The surface this binder covers, on a DinB family protein from a Gemmatimonadaceae bacterium, runs from a leucine-rich helix and a loop bearing proline and tryptophan to a polar patch of histidines and arginines. The binder is a 72-residue miniprotein with three helices.

Target sequence: MQITQNELHKELRAEAIASREKITHLTRALDSAKLNEHPEPNGWSIGQVLEHLLVADESYKAPLAELLGKARHDAAAISRNWKPSLLGRLIAGGVSGSKPLRAPKVFDPGPTPRSGVVESFLSHETGFVRAMDNAVSHDWRALKIGSPALPKWAPKMNLGDGFRIHVLHLTRHSRQIERVAGKL

Starting binder: MSEWFKEHREDIRELAEILYKAGRTPEEVMEVIRIIVMFQYDGEIMTEEIMKELAESMREARKILDEVIAAN

Every structure and every effect on binding described here comes from computational prediction, not measurement. In each round, a script makes one or two replacements in the working design, meaning the best binder so far.

## Round 1: Glu14 and Arg24

Problem: How does the binder fare with proline in place of Glu14 and methionine in place of Arg24?

Solution: It ranks far worse, and both are dropped. Glu14 originally rests on target Leu86, and Arg24 on target Trp153. The variant cannot be placed reliably, so its contacts are unknown. Proline may disrupt the first helix, but its effect is not isolated.

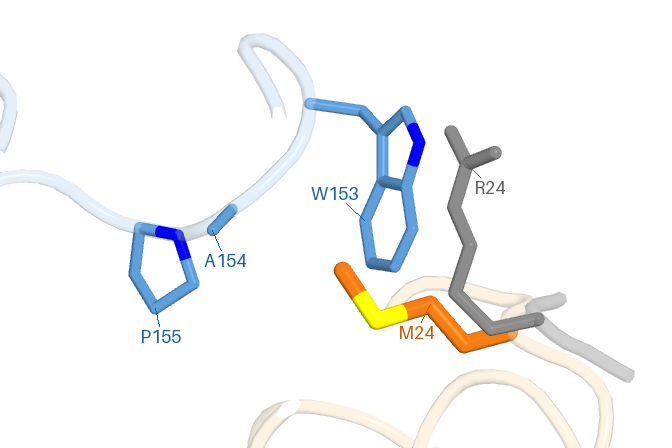
Methionine (orange) in place of binder Arg24 (gray), with target Trp153, Ala154 and Pro155 (blue). Here and below, any dashes link polar atoms that lie close in one sampled model; the text counts only contacts that most of the models share.

## Round 2: Ile35

Problem: What does methionine in place of Ile35 do?

Solution: Predicted affinity hardly changes, and isoleucine stays. Contact from this second-helix position shifts from target Ala149 and Leu150 to Leu150 and Pro151, apparently an even trade between hydrophobic side chains.

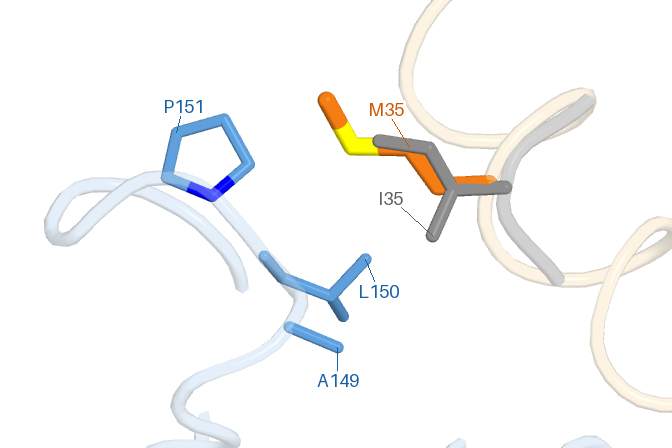
Methionine in place of Ile35, with target Ala149, Leu150 and Pro151.

## Round 3: Met46

Problem: What follows from aspartate in place of Met46?

Solution: The ranking holds about level, so methionine remains. This loop residue only grazes target Lys105, and aspartate finds no lasting partner. Elsewhere, binder Tyr41 gains a backbone hydrogen bond with target Arg102, while binder Leu15 loses target Leu87.

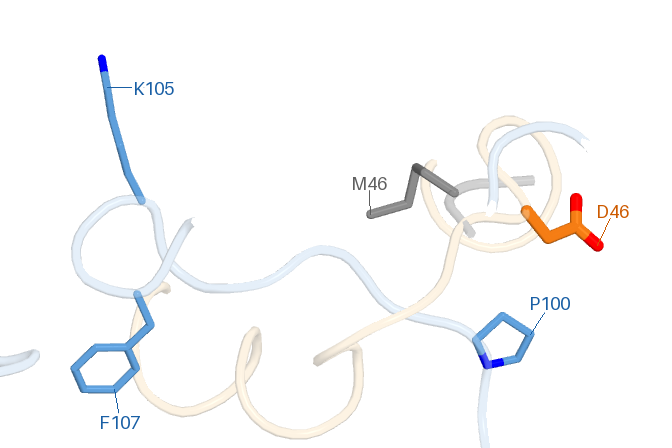
Aspartate in place of Met46, with target Pro100, Lys105 and Phe107.

## Round 4: Asp11 and Ile36

Problem: What happens with glutamate in place of Asp11 and arginine in place of Ile36?

Solution: Predicted affinity decreases sharply, and neither is kept. Asp11 normally forms a salt bridge with target Arg89 and touches target Leu86 and Leu90, while Ile36 also meets Leu90. No dependable arrangement emerges for the variant. Putting charged arginine against a hydrophobic surface is a plausible cause, though the longer glutamate could contribute.

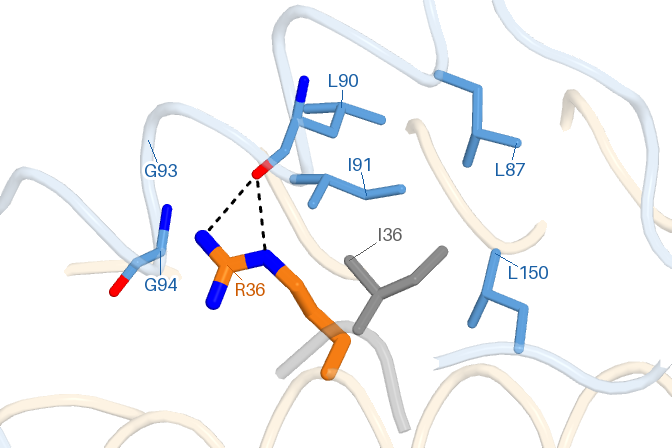
Arginine in place of Ile36, with target Leu87, Leu90, Ile91 and Leu150.

## Round 5: His8 and Met51

Problem: Where do tyrosine in place of His8 and lysine in place of Met51 leave the binder?

Solution: It ranks better and becomes the working design. On the first helix, histidine reaches only target Leu90, whereas the larger tyrosine ring covers Arg89, Leu90 and Gly93. Binder Leu15 loses target Leu87. Position 51, on the third helix, has no stable target contact before or after, making tyrosine the likelier, though unproven, contributor.

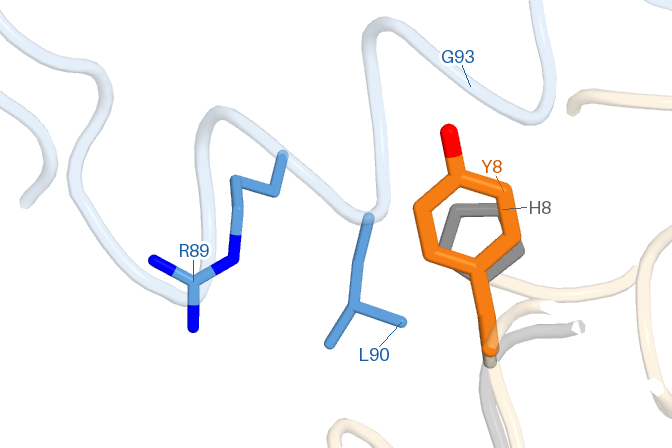
Tyrosine in place of His8, with target Arg89, Leu90 and Gly93.

## Round 6: Trp4 and Leu15

Problem: What comes of asparagine in place of Trp4 and valine in place of Leu15?

Solution: The pair ranks far worse and is discarded. Tryptophan lies across target Leu90, Gly93 and Gly94, which small, polar asparagine merely brushes. Position 15 switches from target Leu90 to Leu86, and binder Val32 loses target Pro151. Thinner packing along the first helix probably outweighs new backbone bonds from binder Asp42 and Glu44 to target Arg102.

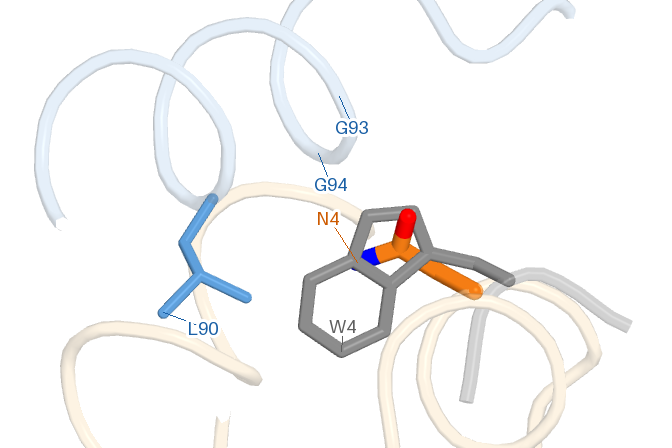
Asparagine in place of Trp4, with target Leu90, Gly93 and Gly94.

## Round 7: Ile12 and Gly43

Problem: How do lysine in place of Ile12 and tyrosine in place of Gly43 compare with the working design?

Solution: Predicted affinity decreases, so both are set aside. Either residue at position 12 only skims target Leu90. In the loop, glycine's backbone bonds to target Leu101 and Gln176 give way to faint contact with Arg102. Neighbouring binder residues also lose bonds to target Arg172 and Arg179. The cost could lie there, or in lysine unsettling the first helix.

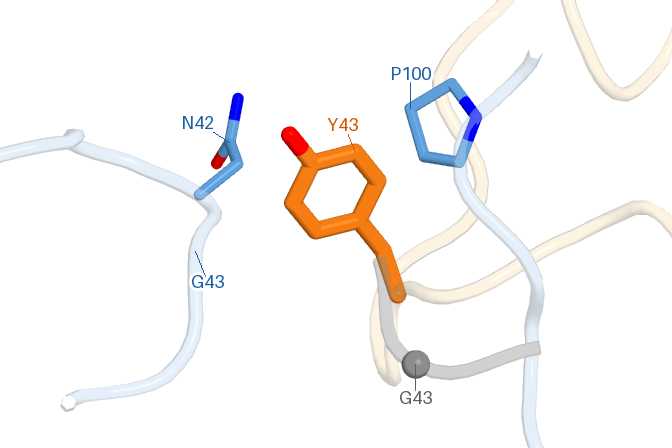
Tyrosine in place of Gly43, with the earlier binder overlaid on the new pose and target Asn42, Gly43 and Pro100.

## Round 8: Arg24 and Tyr41

Problem: What is the effect of valine in place of Arg24 and leucine in place of Tyr41?

Solution: This variant ranks worse and is left behind. Valine preserves the contact with target Trp153. Leucine keeps tyrosine's packing and backbone bond with target Leu101, and adds Pro100 and Arg102. These contacts do not explain the decline.

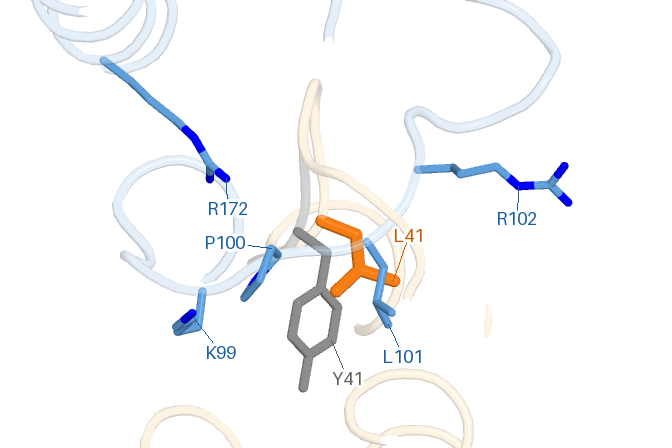
Leucine in place of Tyr41, with target Pro100, Leu101 and Arg102.

## Round 9: Leu19 and Glu44

Problem: What about histidine in place of Leu19 and lysine in place of Glu44?

Solution: Predicted affinity decreases greatly, and the working design stands. Histidine still meets target Pro155. Lysine gives up glutamate's salt bridge to target Arg179 and backbone bonds with Leu101 and Arg102, and brings positive charge near target Arg172. Repulsion is a reasonable suspect, although a more polar position 19 may also matter.

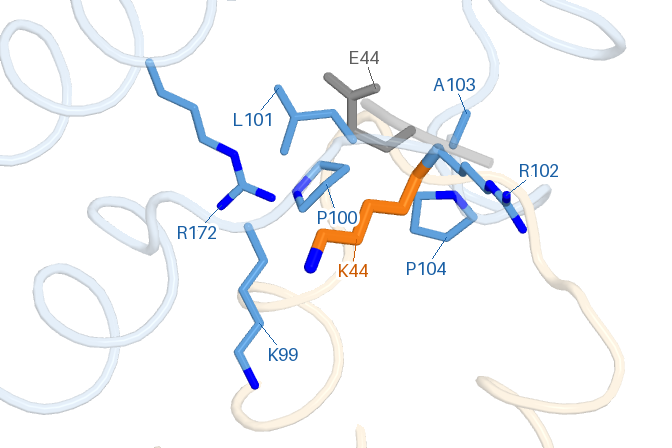
Lysine in place of Glu44, with target Leu101, Arg102 and Arg172.

## Round 10: Glu14 and Gly43

Problem: How does the binder respond to aspartate in place of Glu14 and tyrosine in place of Gly43?

Solution: It ranks about the same, and neither is adopted. Aspartate retains target Leu86 but lacks glutamate's current salt bridge to Arg89. Tyrosine again forfeits glycine's backbone bonds, and binder Asp42 loses bonds to target His52, His169 and Arg172. Why these losses cost so little is unclear, but tyrosine can evidently be tolerated, which casts suspicion on Lys12 in round 7.

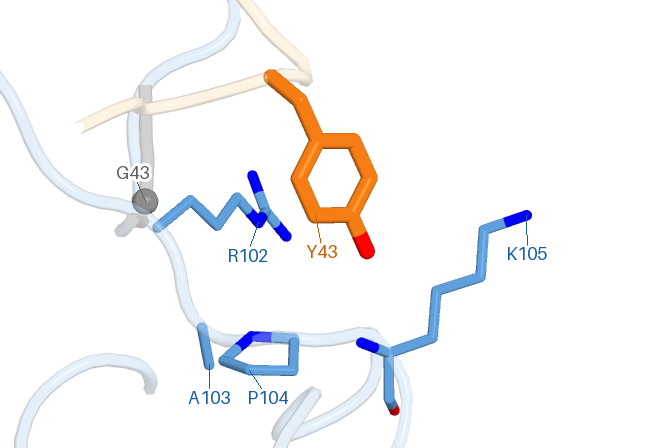
Tyrosine in place of Gly43, with the earlier binder overlaid on the new pose and target Arg102 through Lys105.

## Round 11: Trp4

Problem: What does tyrosine in place of Trp4 do?

Solution: Predicted affinity increases, and tyrosine joins the working design. It covers target Leu90, Gly93 and Gly94 as tryptophan does, and adds a hydrogen bond to the Leu90 backbone. Glycines leave a helix's backbone accessible, which probably suits a flat ring tipped with a hydroxyl. Here the credit belongs to a single replacement.

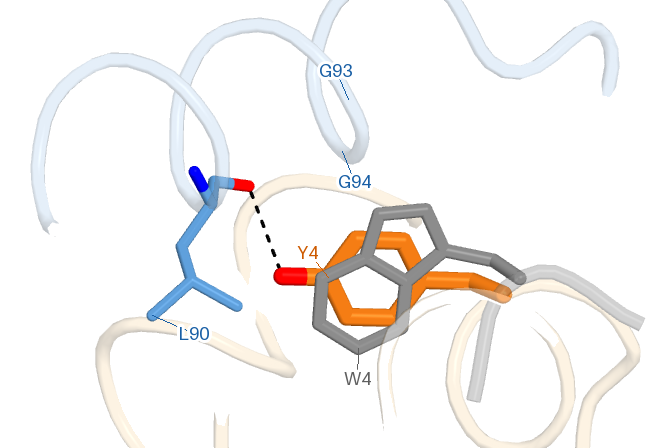
Tyrosine in place of Trp4, with target Leu90, Gly93 and Gly94.

## Round 12: Leu15 and Gly43

Problem: What results from valine in place of Leu15 and aspartate in place of Gly43?

Solution: The combination ranks worse and is dropped. Valine again trades target Leu90 for Leu86. Aspartate leans on target Trp44 but lacks glycine's bond to Gln176, and binder Phe39 loses target Gly94. Either the shorter helix side chain or the altered loop could be responsible.

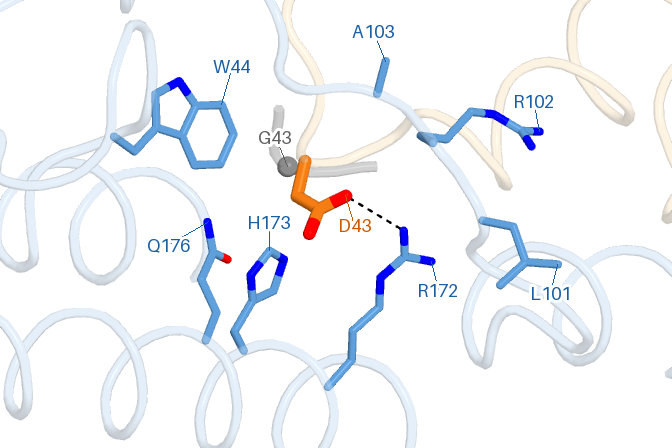
Aspartate in place of Gly43, with target Trp44, Arg172 and Gln176.

## Round 13: Ile12 and Leu15

Problem: Where do glutamate in place of Ile12 and alanine in place of Leu15 lead?

Solution: Predicted affinity decreases steeply, so neither carries forward. Position 12 remains marginal to the interface, while alanine scarcely reaches target Leu90, where leucine packs. Binder Tyr4 also loses its hydrogen bond and its packing against target Leu90 and Gly94, suggesting that the first helix sits less snugly.

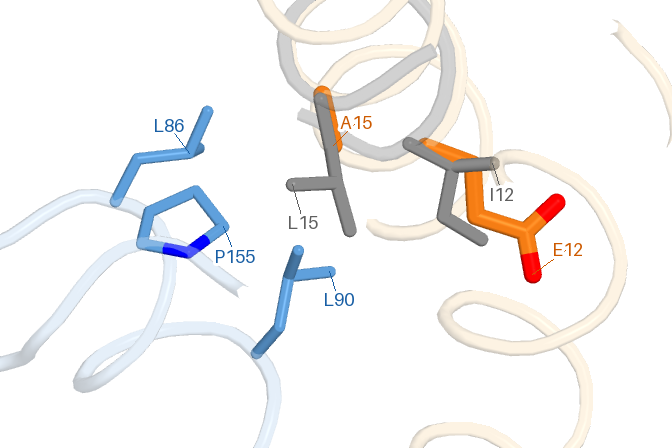
Alanine in place of Leu15 and glutamate in place of Ile12, with target Leu86, Leu90 and Pro155.

## Round 14: Tyr41 and Glu44

Problem: What happens with aspartate in place of Tyr41 and phenylalanine in place of Glu44?

Solution: The ranking is essentially unchanged, and the working design stays. Asp41 leaves tyrosine's partner, target Leu101, and bonds to target His52, His169 and His173, while binder Asp42 releases His52 and His169. Phenylalanine exchanges the salt bridge to target Arg179 for packing against target Asn42, Gly43 and Pro100. The loop seems to compensate by rearranging.

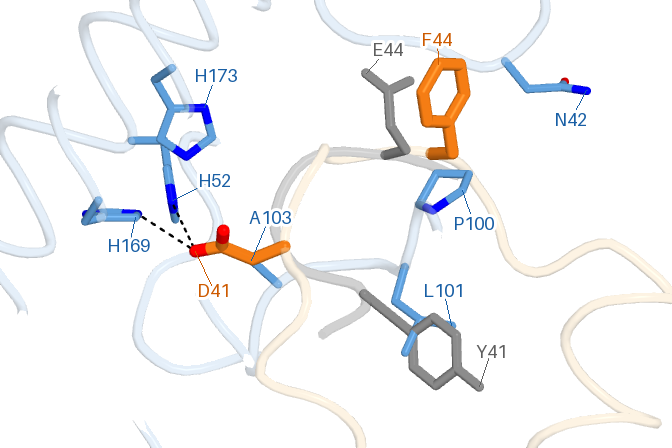
Phenylalanine in place of Glu44 and aspartate in place of Tyr41, with target Asn42, His52, Pro100, His169 and His173.

## Round 15: Val32 and Glu44

Problem: How do glutamine in place of Val32 and aspartate in place of Glu44 fare?

Solution: They rank worse and are not retained. Polar glutamine keeps target Trp153 but swaps Pro151 for Ala154. Aspartate loses the salt bridge to target Arg179 and sits near the target's negatively charged Glu40. Poorer hydrophobic packing and repulsion may both contribute.

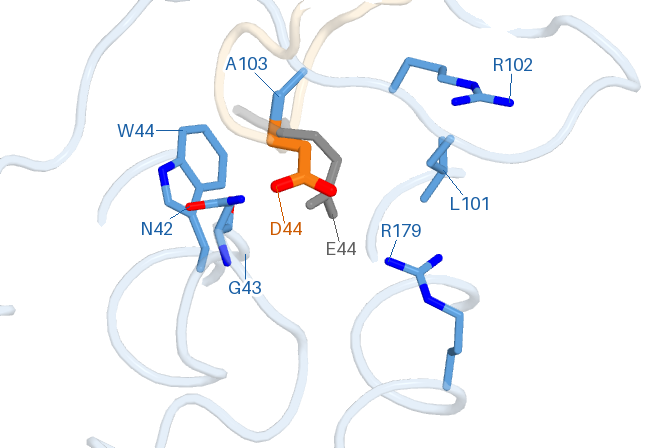
Aspartate in place of Glu44, with target Asn42, Trp44 and Arg179.

## Round 16: Glu31 and Gln40

Problem: What follows from aspartate in place of Glu31 and asparagine in place of Gln40?

Solution: Predicted affinity stays about level, and neither second-helix replacement is kept. Position 31 loses only a glancing contact with target Pro151. Asparagine preserves the contacts with target Gly94 and Arg172 and adds a hydrogen bond to the Gly94 backbone, without evident net benefit.

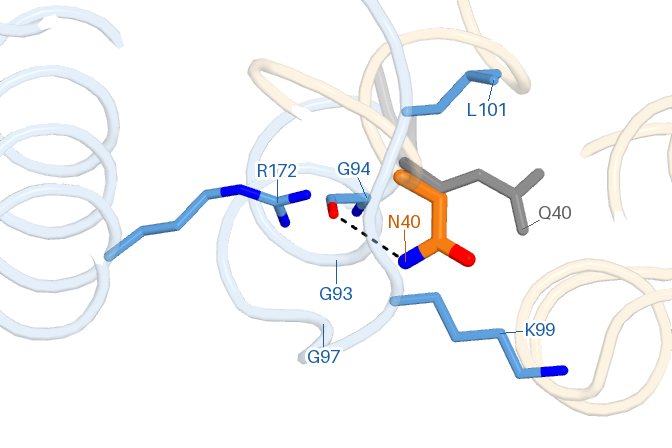
Asparagine in place of Gln40, with target Gly93, Gly94 and Arg172.

## Round 17: Leu19 and Arg59

Problem: What comes of isoleucine in place of Leu19 and glutamate in place of Arg59?

Solution: The binder ranks better, and both enter the working design. Leucine touches target Pro155, while differently branched isoleucine also reaches Trp153. Binder Leu15 gains target Leu86. Closer hydrophobic fit may explain the gain, but Glu59 could act indirectly, although neither it nor arginine holds a target contact.

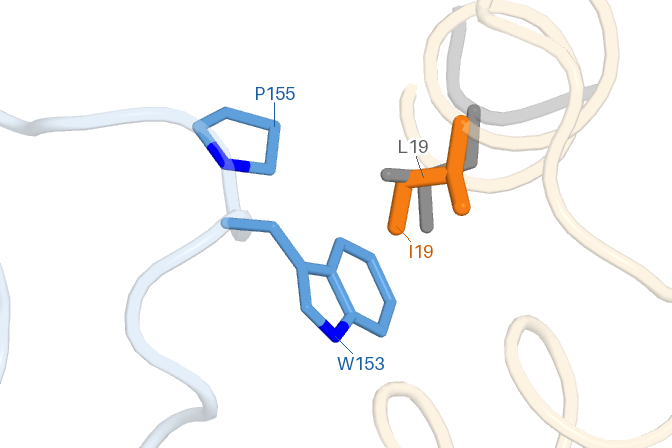
Isoleucine in place of Leu19, with target Trp153 and Pro155.

## Round 18: Ile36 and Gly43

Problem: What is the effect of phenylalanine in place of Ile36 and glutamate in place of Gly43?

Solution: Predicted affinity decreases, and both are discarded. Phenylalanine meets target Leu87, Leu90, Ile91 and Leu150 just as isoleucine does, but binder Ile35 and Phe39 lose target Ala149, hinting at crowding. Glutamate gives up glycine's bond to target Gln176 and finds no lasting partner, so either replacement may contribute.

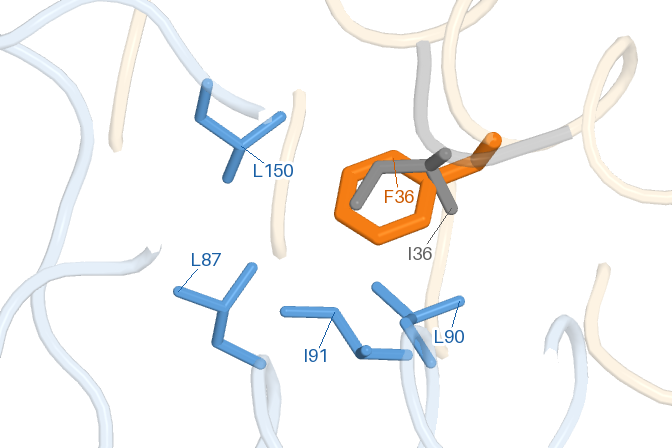
Phenylalanine in place of Ile36, with target Leu87, Leu90, Ile91 and Leu150.

## What this target wants

The best design comes from round 17 and ranks far better than the start, with a confidently predicted interface. It carries Tyr4, Tyr8, Ile19, Lys51 and Glu59.

Final binder: MSEYFKEYREDIRELAEIIYKAGRTPEEVMEVIRIIVMFQYDGEIMTEEIKKELAESMEEARKILDEVIAAN

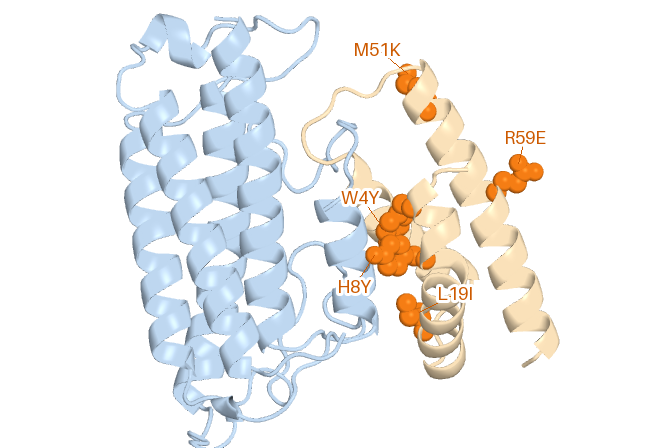
The final complex, with the target in pale blue, the binder in pale orange and side chains that differ from the start as orange spheres.

On the binder's first helix, the predictions favor tyrosines at positions 4 and 8 over target Leu90 and Gly93, with the cleanest evidence for Tyr4. They also favor Leu15 against the target's leucines and Ile19 against target Trp153 and Pro155, while binder Asp11 pairs with target Arg89. On the second helix, hydrophobic Val32, Ile35, Ile36 and Phe39 cover the target's leucine-rich helix and neighbouring loop, and methionine is tolerated at position 35.

At the polar patch, the favored binder loop offers Asp42 to the target histidines, Gly43 to target Gln176 and Glu44 to the target backbone around Leu101. This arrangement has some give, since certain variants lose or redistribute its bonds at little predicted cost.

The predictions disfavor designs with proline at binder position 14, a small polar residue at 4, charge at 12, a shorter side chain at 15, glutamine at 32, bulk or charge at 36, or lysine or aspartate at 44. Each appears alongside another replacement, so these cautions remain inferences.